# Fitting a minibinder to a Yersinia chromosome segregation ATPase

The surface in question runs along two helical stretches of a Yersinia chromosome segregation ATPase, where leucines, isoleucines and aromatic rings lie among charged and polar side chains. The binder is a miniprotein of 80 residues.

Target sequence, possibly one domain of the protein: MIDNNPIQSMLDDLQGRYSKLNSDLEKLKDHQKNVELLQNRANFDDKAREVLLRLDAAFPDGFKKEKTKIMSCISQLKIQFKQLETQLENMNTTNNK

Starting binder sequence: SKLKKKILRYLKKGKELADQLEELLGADEDDDDEDAFEEALEKYEKSRKLMKEIMRLLRKLANGNGDEDDDDEEEEEEEQ

Backbone model:
């Protein structure tokens, strides 16, 4: 499957790590964006107010828990950057061009 | 190679941005400041764009099209 090309194996690994990092970061950004949009609409839209109440009930610790999730994602980002750096240095990229 | 060195440089910048994000969000004295959180989200967006560039350059390296020189290494981020 990926036995023929170590560069392809590294690309697959980096794609996985990037997708996880991006997904974690997008989720946090989407949460912040959704809360802002719903708060603006909750003044005049009962459906938006109901969704906002559900979001609030799903996060009983509120915004503080979301900040903790963001901090966890940032720690994972740092770890994954370091792993990518190490893999790239170990990667056989002696194709001197 | 130039492409590998560029990727490594972008990874170092990404680590610096992640460190700055961690400091902004982890400071107990700033935890109740909405402006600090918004600033952290801005730096987070810059980190995401860097990761996109890293993936693009890695794909270029894997395809063997690294014969071309760099795009532009001139990447300015408005640090405060």
């Amino acid at each position: 499957m990926i036995d023929n090309n170590p560069i392809q194996s590294m690309l697959d690994d980096l794609q996985g790590r990037y997708s996880k990092l991006n997904s974690d970061l997008e989720k946090l950004k989407d949460h912040q964006k959704n809360v802002e949009l719903l708060q603006n609409r909750a003044n005049f839209d009962d459906k938006a107010r109901e969704v906002l109440l559900r979001l609030d009930a799903a996060f009983p610790d509120g915004f503080k828990k979301e900040k903790t999730k963001i901090m966890s994602c940032i720690s994972q980002l740092k770890i994954q950057f370091k792993q990518l750096e190490t893999q790239l240095e170990n990667m056989n990229t002696t194709n001197n061009k | 190679s130039k492409l590998k060195k560029k990727i490594l440089r972008y990874l170092k910048k990404g680590k610096e941005l992640a460190d700055q994000l961690e400091e902004l969000l982890g400071a107990d004295e700033d935890d109740d400041d909405e402006d600090a959180f918004e600033e952290a989200l801005e730096k987070y967006e810059k980190s995401r764009k860097l990761m996109k560039e890293i993936m693009r350059l890695l794909r270029k390296l894997a395809n063997g099209n690294g014969d071309e020189d760099d795009d532009d290494e001139e990447e300015e981020e408005e640090e405060q």

All structures and binding effects here are computed, not measured. Each variant carries mutations in the binder and is compared with its parent, the best design up to that point. The starting design has no reliably predicted position on the target.

## The connecting loop and the first helix

Is binding tighter or looser after D31E/D32I? Tighter, by prediction. The binder now takes a defined position, with its loop residue Ile32 against target Phe63 and Lys67 and a backbone hydrogen bond to target Gln32. Binder Glu31 only grazes the surface. A nonpolar side chain plausibly suits the phenylalanine ring better than aspartate does, though neither mutation is tested alone. Both are carried forward.

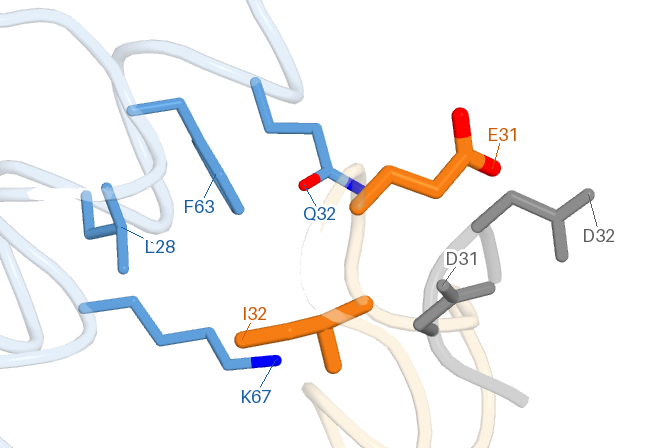
D31E/D32I near target Gln32, Phe63 and Lys67, with the old binder laid onto the new pose, old side chains gray, new ones orange and target residues blue. Here and below, any dashes link polar atoms that lie close in one sampled model; the discussion ignores those that don't recur across predictions.

Is K4R/L11E a gain or a loss for binding? A large predicted loss, so the parent stays. In the parent, binder Lys4 rests on target Leu88 and Asn92, and binder Leu11 on target Phe81, Leu84 and Glu85. The variant cannot be placed with confidence. Putting a carboxylate into a greasy patch beside another glutamate is a likely cause, but K4R may share the blame.

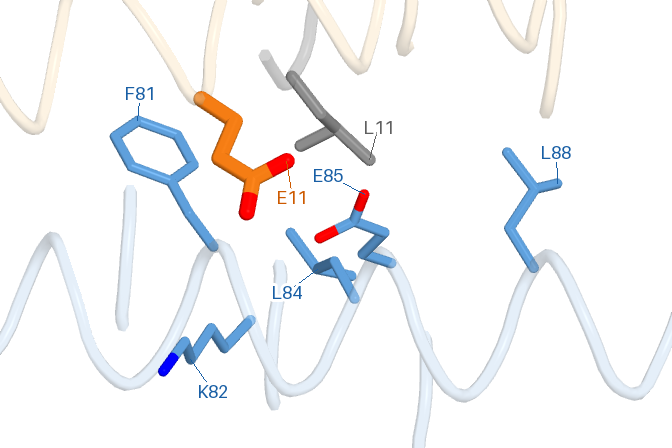
L11E laid onto the parent's pose, near target Phe81, Leu84 and Glu85.

## The second helix and its neighbors

Does Y44I help or hurt? It is predicted to help greatly. Binder Tyr44 contacts target Tyr18, Leu21, Asn22 and Leu25, with hydrogen bonds to the backbone. Isoleucine keeps the first three contacts and gives up the bonds. Nearby, binder Phe37 gains target Leu25, binder Leu41 gains target Glu26, and binder Glu38 forms a salt bridge with target Lys29, although some contacts elsewhere disappear. The smaller side chain may let the helix seat better. This variant becomes the parent.

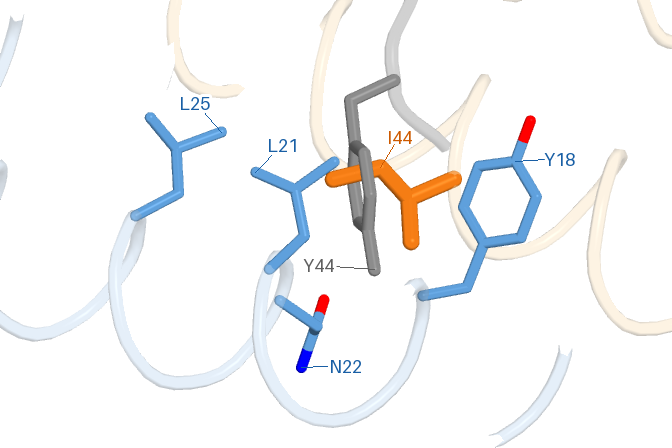
Y44I beside target Tyr18, Leu21, Asn22 and Leu25.

What does R48K do to complex formation? It is predicted to leave it about the same. Binder Arg48 lies against target Tyr18 and Ser19, while lysine keeps only the tyrosine. Either long, positively charged side chain seems adequate, and the parent keeps arginine.

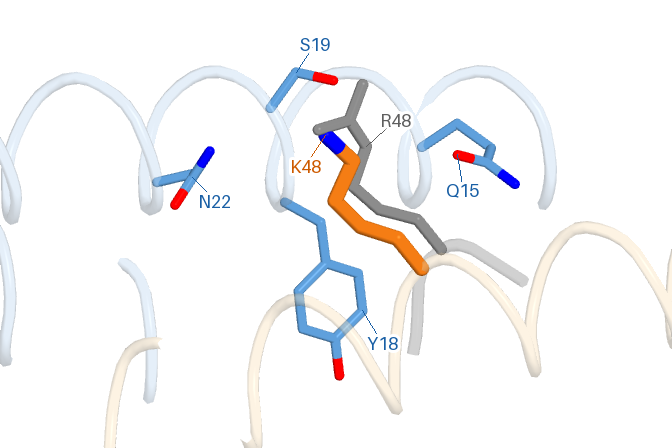
R48K beside target Tyr18 and Ser19.

Does M51W/L58Y tighten or loosen binding? It loosens predicted binding and is dropped. Binder Met51 touches target Leu14, Gln15 and Phe81. Tryptophan loses the glutamine but adds target Leu11, Leu84 and Tyr18, hydrogen bonding to the last. Binder Tyr58 also covers more surface than leucine, but loses a backbone hydrogen bond to target Asn4. Meanwhile, binder Leu11 parts from target Phe81, so the bulky rings may be disturbing the existing fit.

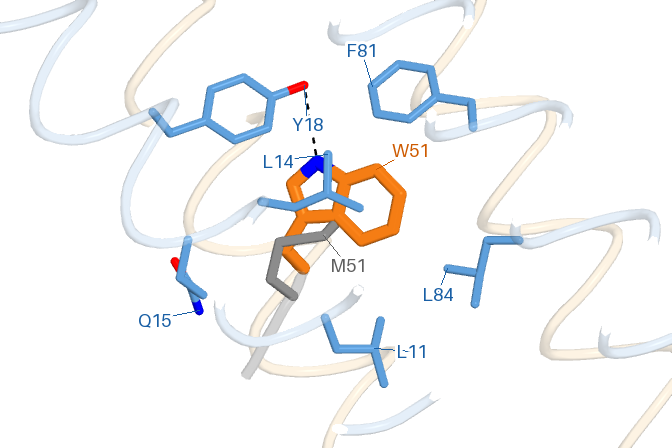
M51W among target Leu11, Leu14, Tyr18, Phe81 and Leu84.

Would D30E/L41E count as a gain or a loss? A computed loss, and neither mutation is kept. Binder position 30 only skims the target in both forms. Binder Leu41 covers target Leu25 and Glu26, whereas glutamate brings its charge close to that same Glu26. It pairs with target Lys29, but binder Glu38 loses its own bridge there. Repulsion with no net gain in salt bridges is a reasonable explanation, though D30E may contribute.

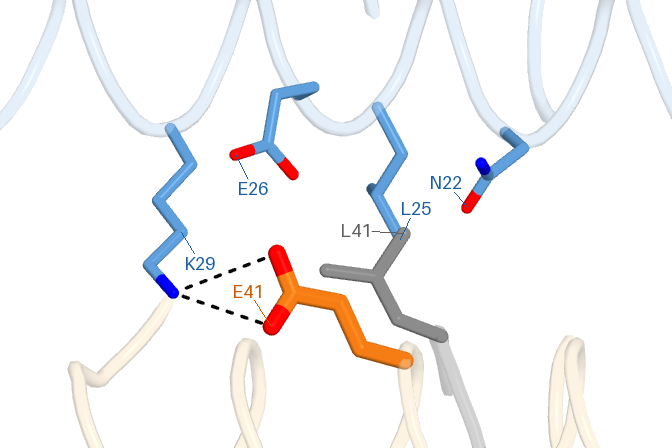
L41E near target Leu25, Glu26 and Lys29.

## Along both helices

Does I7R help binding or hurt it? It is expected to hurt, and isoleucine stays. Binder Ile7 leans on target Leu88. Arginine keeps that contact and adds a hydrogen bond to target Asn92. The bond perhaps fails to repay the cost of holding a flexible, charged side chain against a leucine.

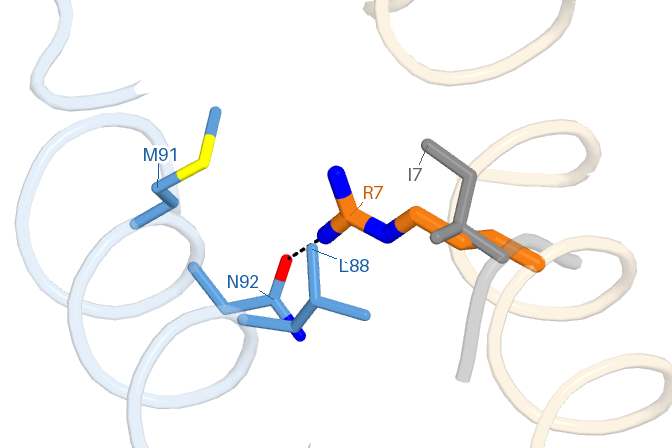
I7R near target Leu88, Met91 and Asn92.

How does complex formation respond to L41V? It is predicted to be essentially unaffected, so leucine remains. The shorter valine loses target Glu26 and scarcely reaches target Leu25. The bridge from binder Glu38 to target Lys29 also goes, while new contacts, including binder Lys15 with target Lys82, may compensate. Losing that bridge thus need not be costly in itself.

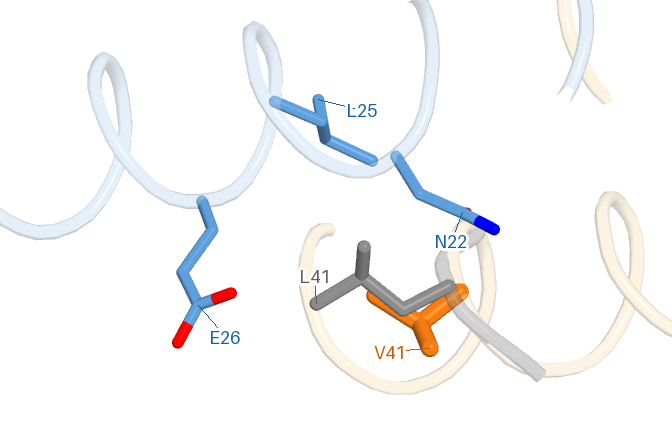
L41V beside target Asn22, Leu25 and Glu26.

Tighter or looser with I7F? Neither, really, in the prediction, and the parent is unchanged. Phenylalanine sits on target Leu88 as isoleucine does, and a few added contacts elsewhere bring no clear benefit. Taken with I7R, this suggests that nonpolar character matters more than exact shape at binder position 7.

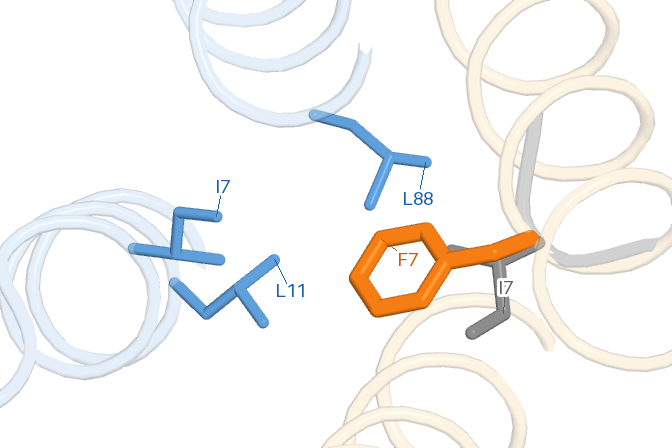
I7F near target Ile7, Leu11 and Leu88.

Does binding gain or lose from M55V/L58A? The computed result is a wash, and the pair is not kept. Binder Val55 preserves methionine's contact with target Leu11. Binder Ala58 gives up leucine's contacts with target Asn4 and Ile7 and only brushes target Gln8 and Leu11. This end of the second helix appears to tolerate smaller side chains.

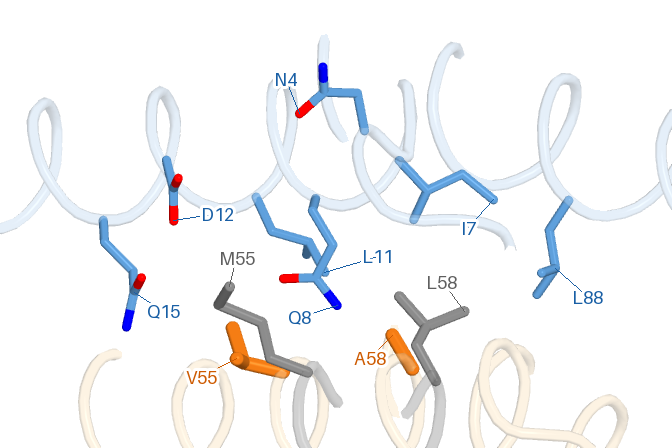
M55V/L58A near target Asn4, Ile7, Gln8 and Leu11.

## The loop, the helical faces and the helix ends

Does E29D/F37Y/M51L help or hurt? It helps predicted binding. Binder Asp29 forms a salt bridge with target Lys64, which glutamate hardly touched. Binder Tyr37 keeps phenylalanine's contacts with target Leu25, Leu28 and Lys29 and adds a hydrogen bond to target Gln32. Binder Leu51 retains methionine's partners and adds target Tyr18. Binder Gly26 and Asp30 also gain backbone hydrogen bonds to target Lys67. Any of the mutations could contribute, and all three pass into the new parent.

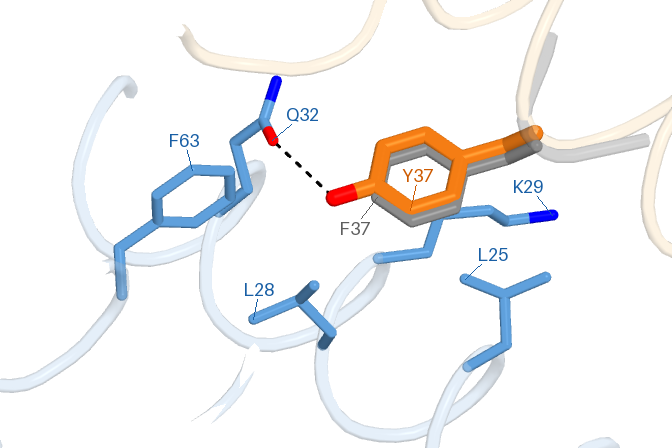
F37Y beside target Leu25, Leu28, Lys29 and Gln32.

What is the outlook for the complex with E31A/I54E? Its formation is predicted to be disfavored, so the parent stands. Binder Ala31 removes a like charge near target Glu36 but loses most of the packing against target Gln32 and Phe63. Binder Glu54 still meets target Leu11, now with a charge where isoleucine offered hydrocarbon. The loop's bonds to target Lys67 also rearrange. Lost packing, the misplaced charge or both could be responsible.

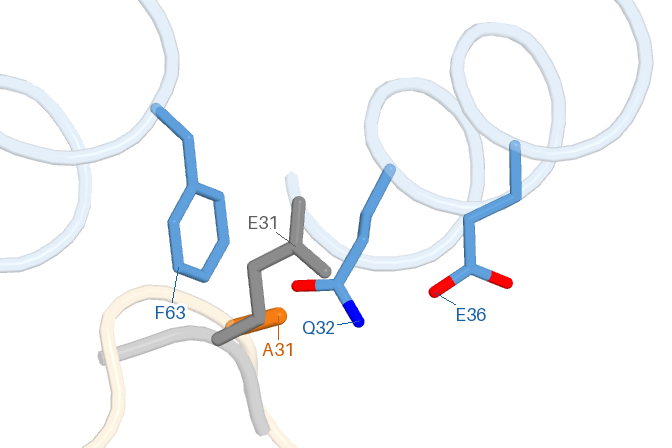
E31A near target Gln32, Glu36 and Phe63.

Is the hold tighter or looser after D28G/A62E? It is modelled as about the same, and neither mutation is adopted. Binder Gly28 keeps the backbone hydrogen bond to target Lys67, which apparently needs no aspartate side chain. Binder Ala62 is barely in reach of target Asn4, while glutamate hydrogen bonds to target Asn5, perhaps too near the solvent to add much.

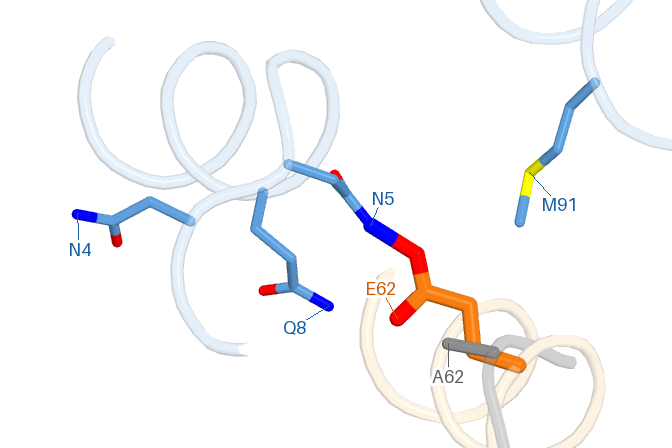
A62E near target Asn4, Asn5 and Gln8.

Is S1R a gain or a loss? A predicted loss, so serine stays. Neither serine nor arginine makes lasting contact with the target from the binder's first position, and the contacts do not explain the result.

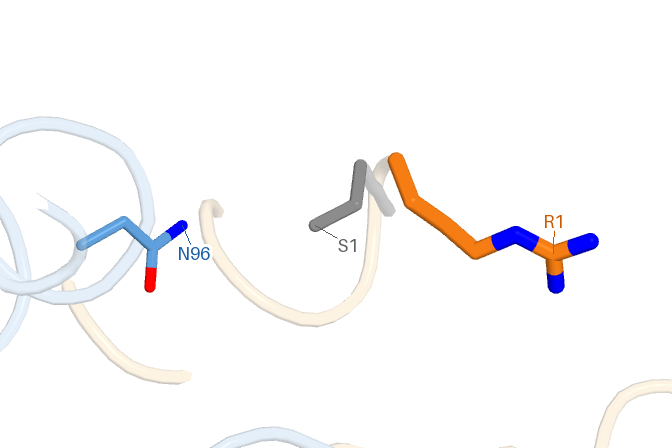
S1R shown with target Asn96.

Does E22D help or hurt? Neither, as computed, and glutamate is retained. Both acids form a salt bridge with target Lys78, while packing shifts from target Met71 to Ile74. Binder Gly26 loses its bond to target Lys67, and binder Ile32 its contact with target Phe63, at no clear cost. The charge pair appears to work at either length.

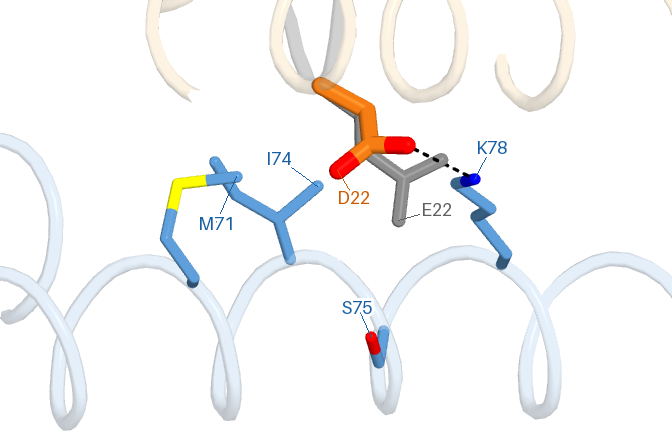
E22D beside target Met71, Ile74 and Lys78.

How does S1V/D30I/R48A affect complex formation? It is predicted to be strongly disfavored, and the variant is dropped. Binder position 1 still has no steady contact, and binder Ile30 keeps the backbone bond to target Lys67, though neighboring loop bonds shift. Binder Ala48 loses arginine's hold on target Tyr18 and Ser19. That loss may matter, as may removing an acid near the target's lysines, but the three effects cannot be separated.

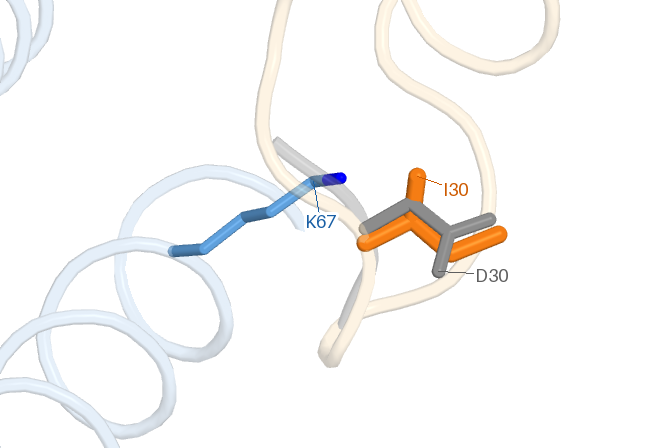
D30I beside target Lys67.

## The whole interface

The best design combines D31E/D32I, Y44I and E29D/F37Y/M51L. It has a confidently modelled interface and is predicted to bind far better than the start.

Final binder sequence: SKLKKKILRYLKKGKELADQLEELLGADDDEIDEDAYEEALEKIEKSRKLLKEIMRLLRKLANGNGDEDDDDEEEEEEEQ

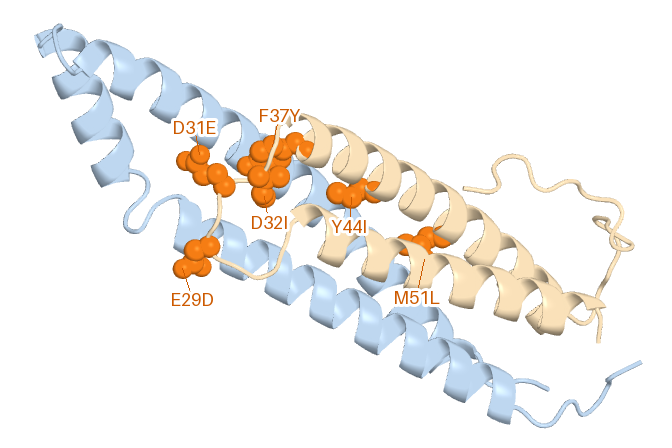
The final complex, with the target pale blue, the binder pale orange and side chains that differ from the start as orange spheres.

What does this target want from a binder? The predictions favor two helices with largely nonpolar contact faces. On the first, binder positions 7 and 11 cover target Phe81, Leu84 and Leu88, while acids at binder positions 19 and 22 pair with target Lys78. On the second, isoleucine in place of tyrosine at binder position 44 is the clearest single gain. Binder Tyr37, Leu41, Leu51 and Ile54 extend that face, and arginine or lysine at binder position 48 lies against target Tyr18.

In the loop, the predictions favor binder Asp29 near target Lys64, binder Glu31 and Ile32 near target Phe63, and backbone bonds to target Lys67, though these arrive through combined mutations.

They disfavor arginine at binder positions 1 and 7. Less certainly, because other mutations come along, they warn against glutamate at binder positions 11, 41 and 54, large rings at 51 and 58, replacing binder Asp30, and trimming binder Glu31 or Arg48 to alanine. Overall, they favor side chains that match the local surface in size and polarity over those that merely add contacts.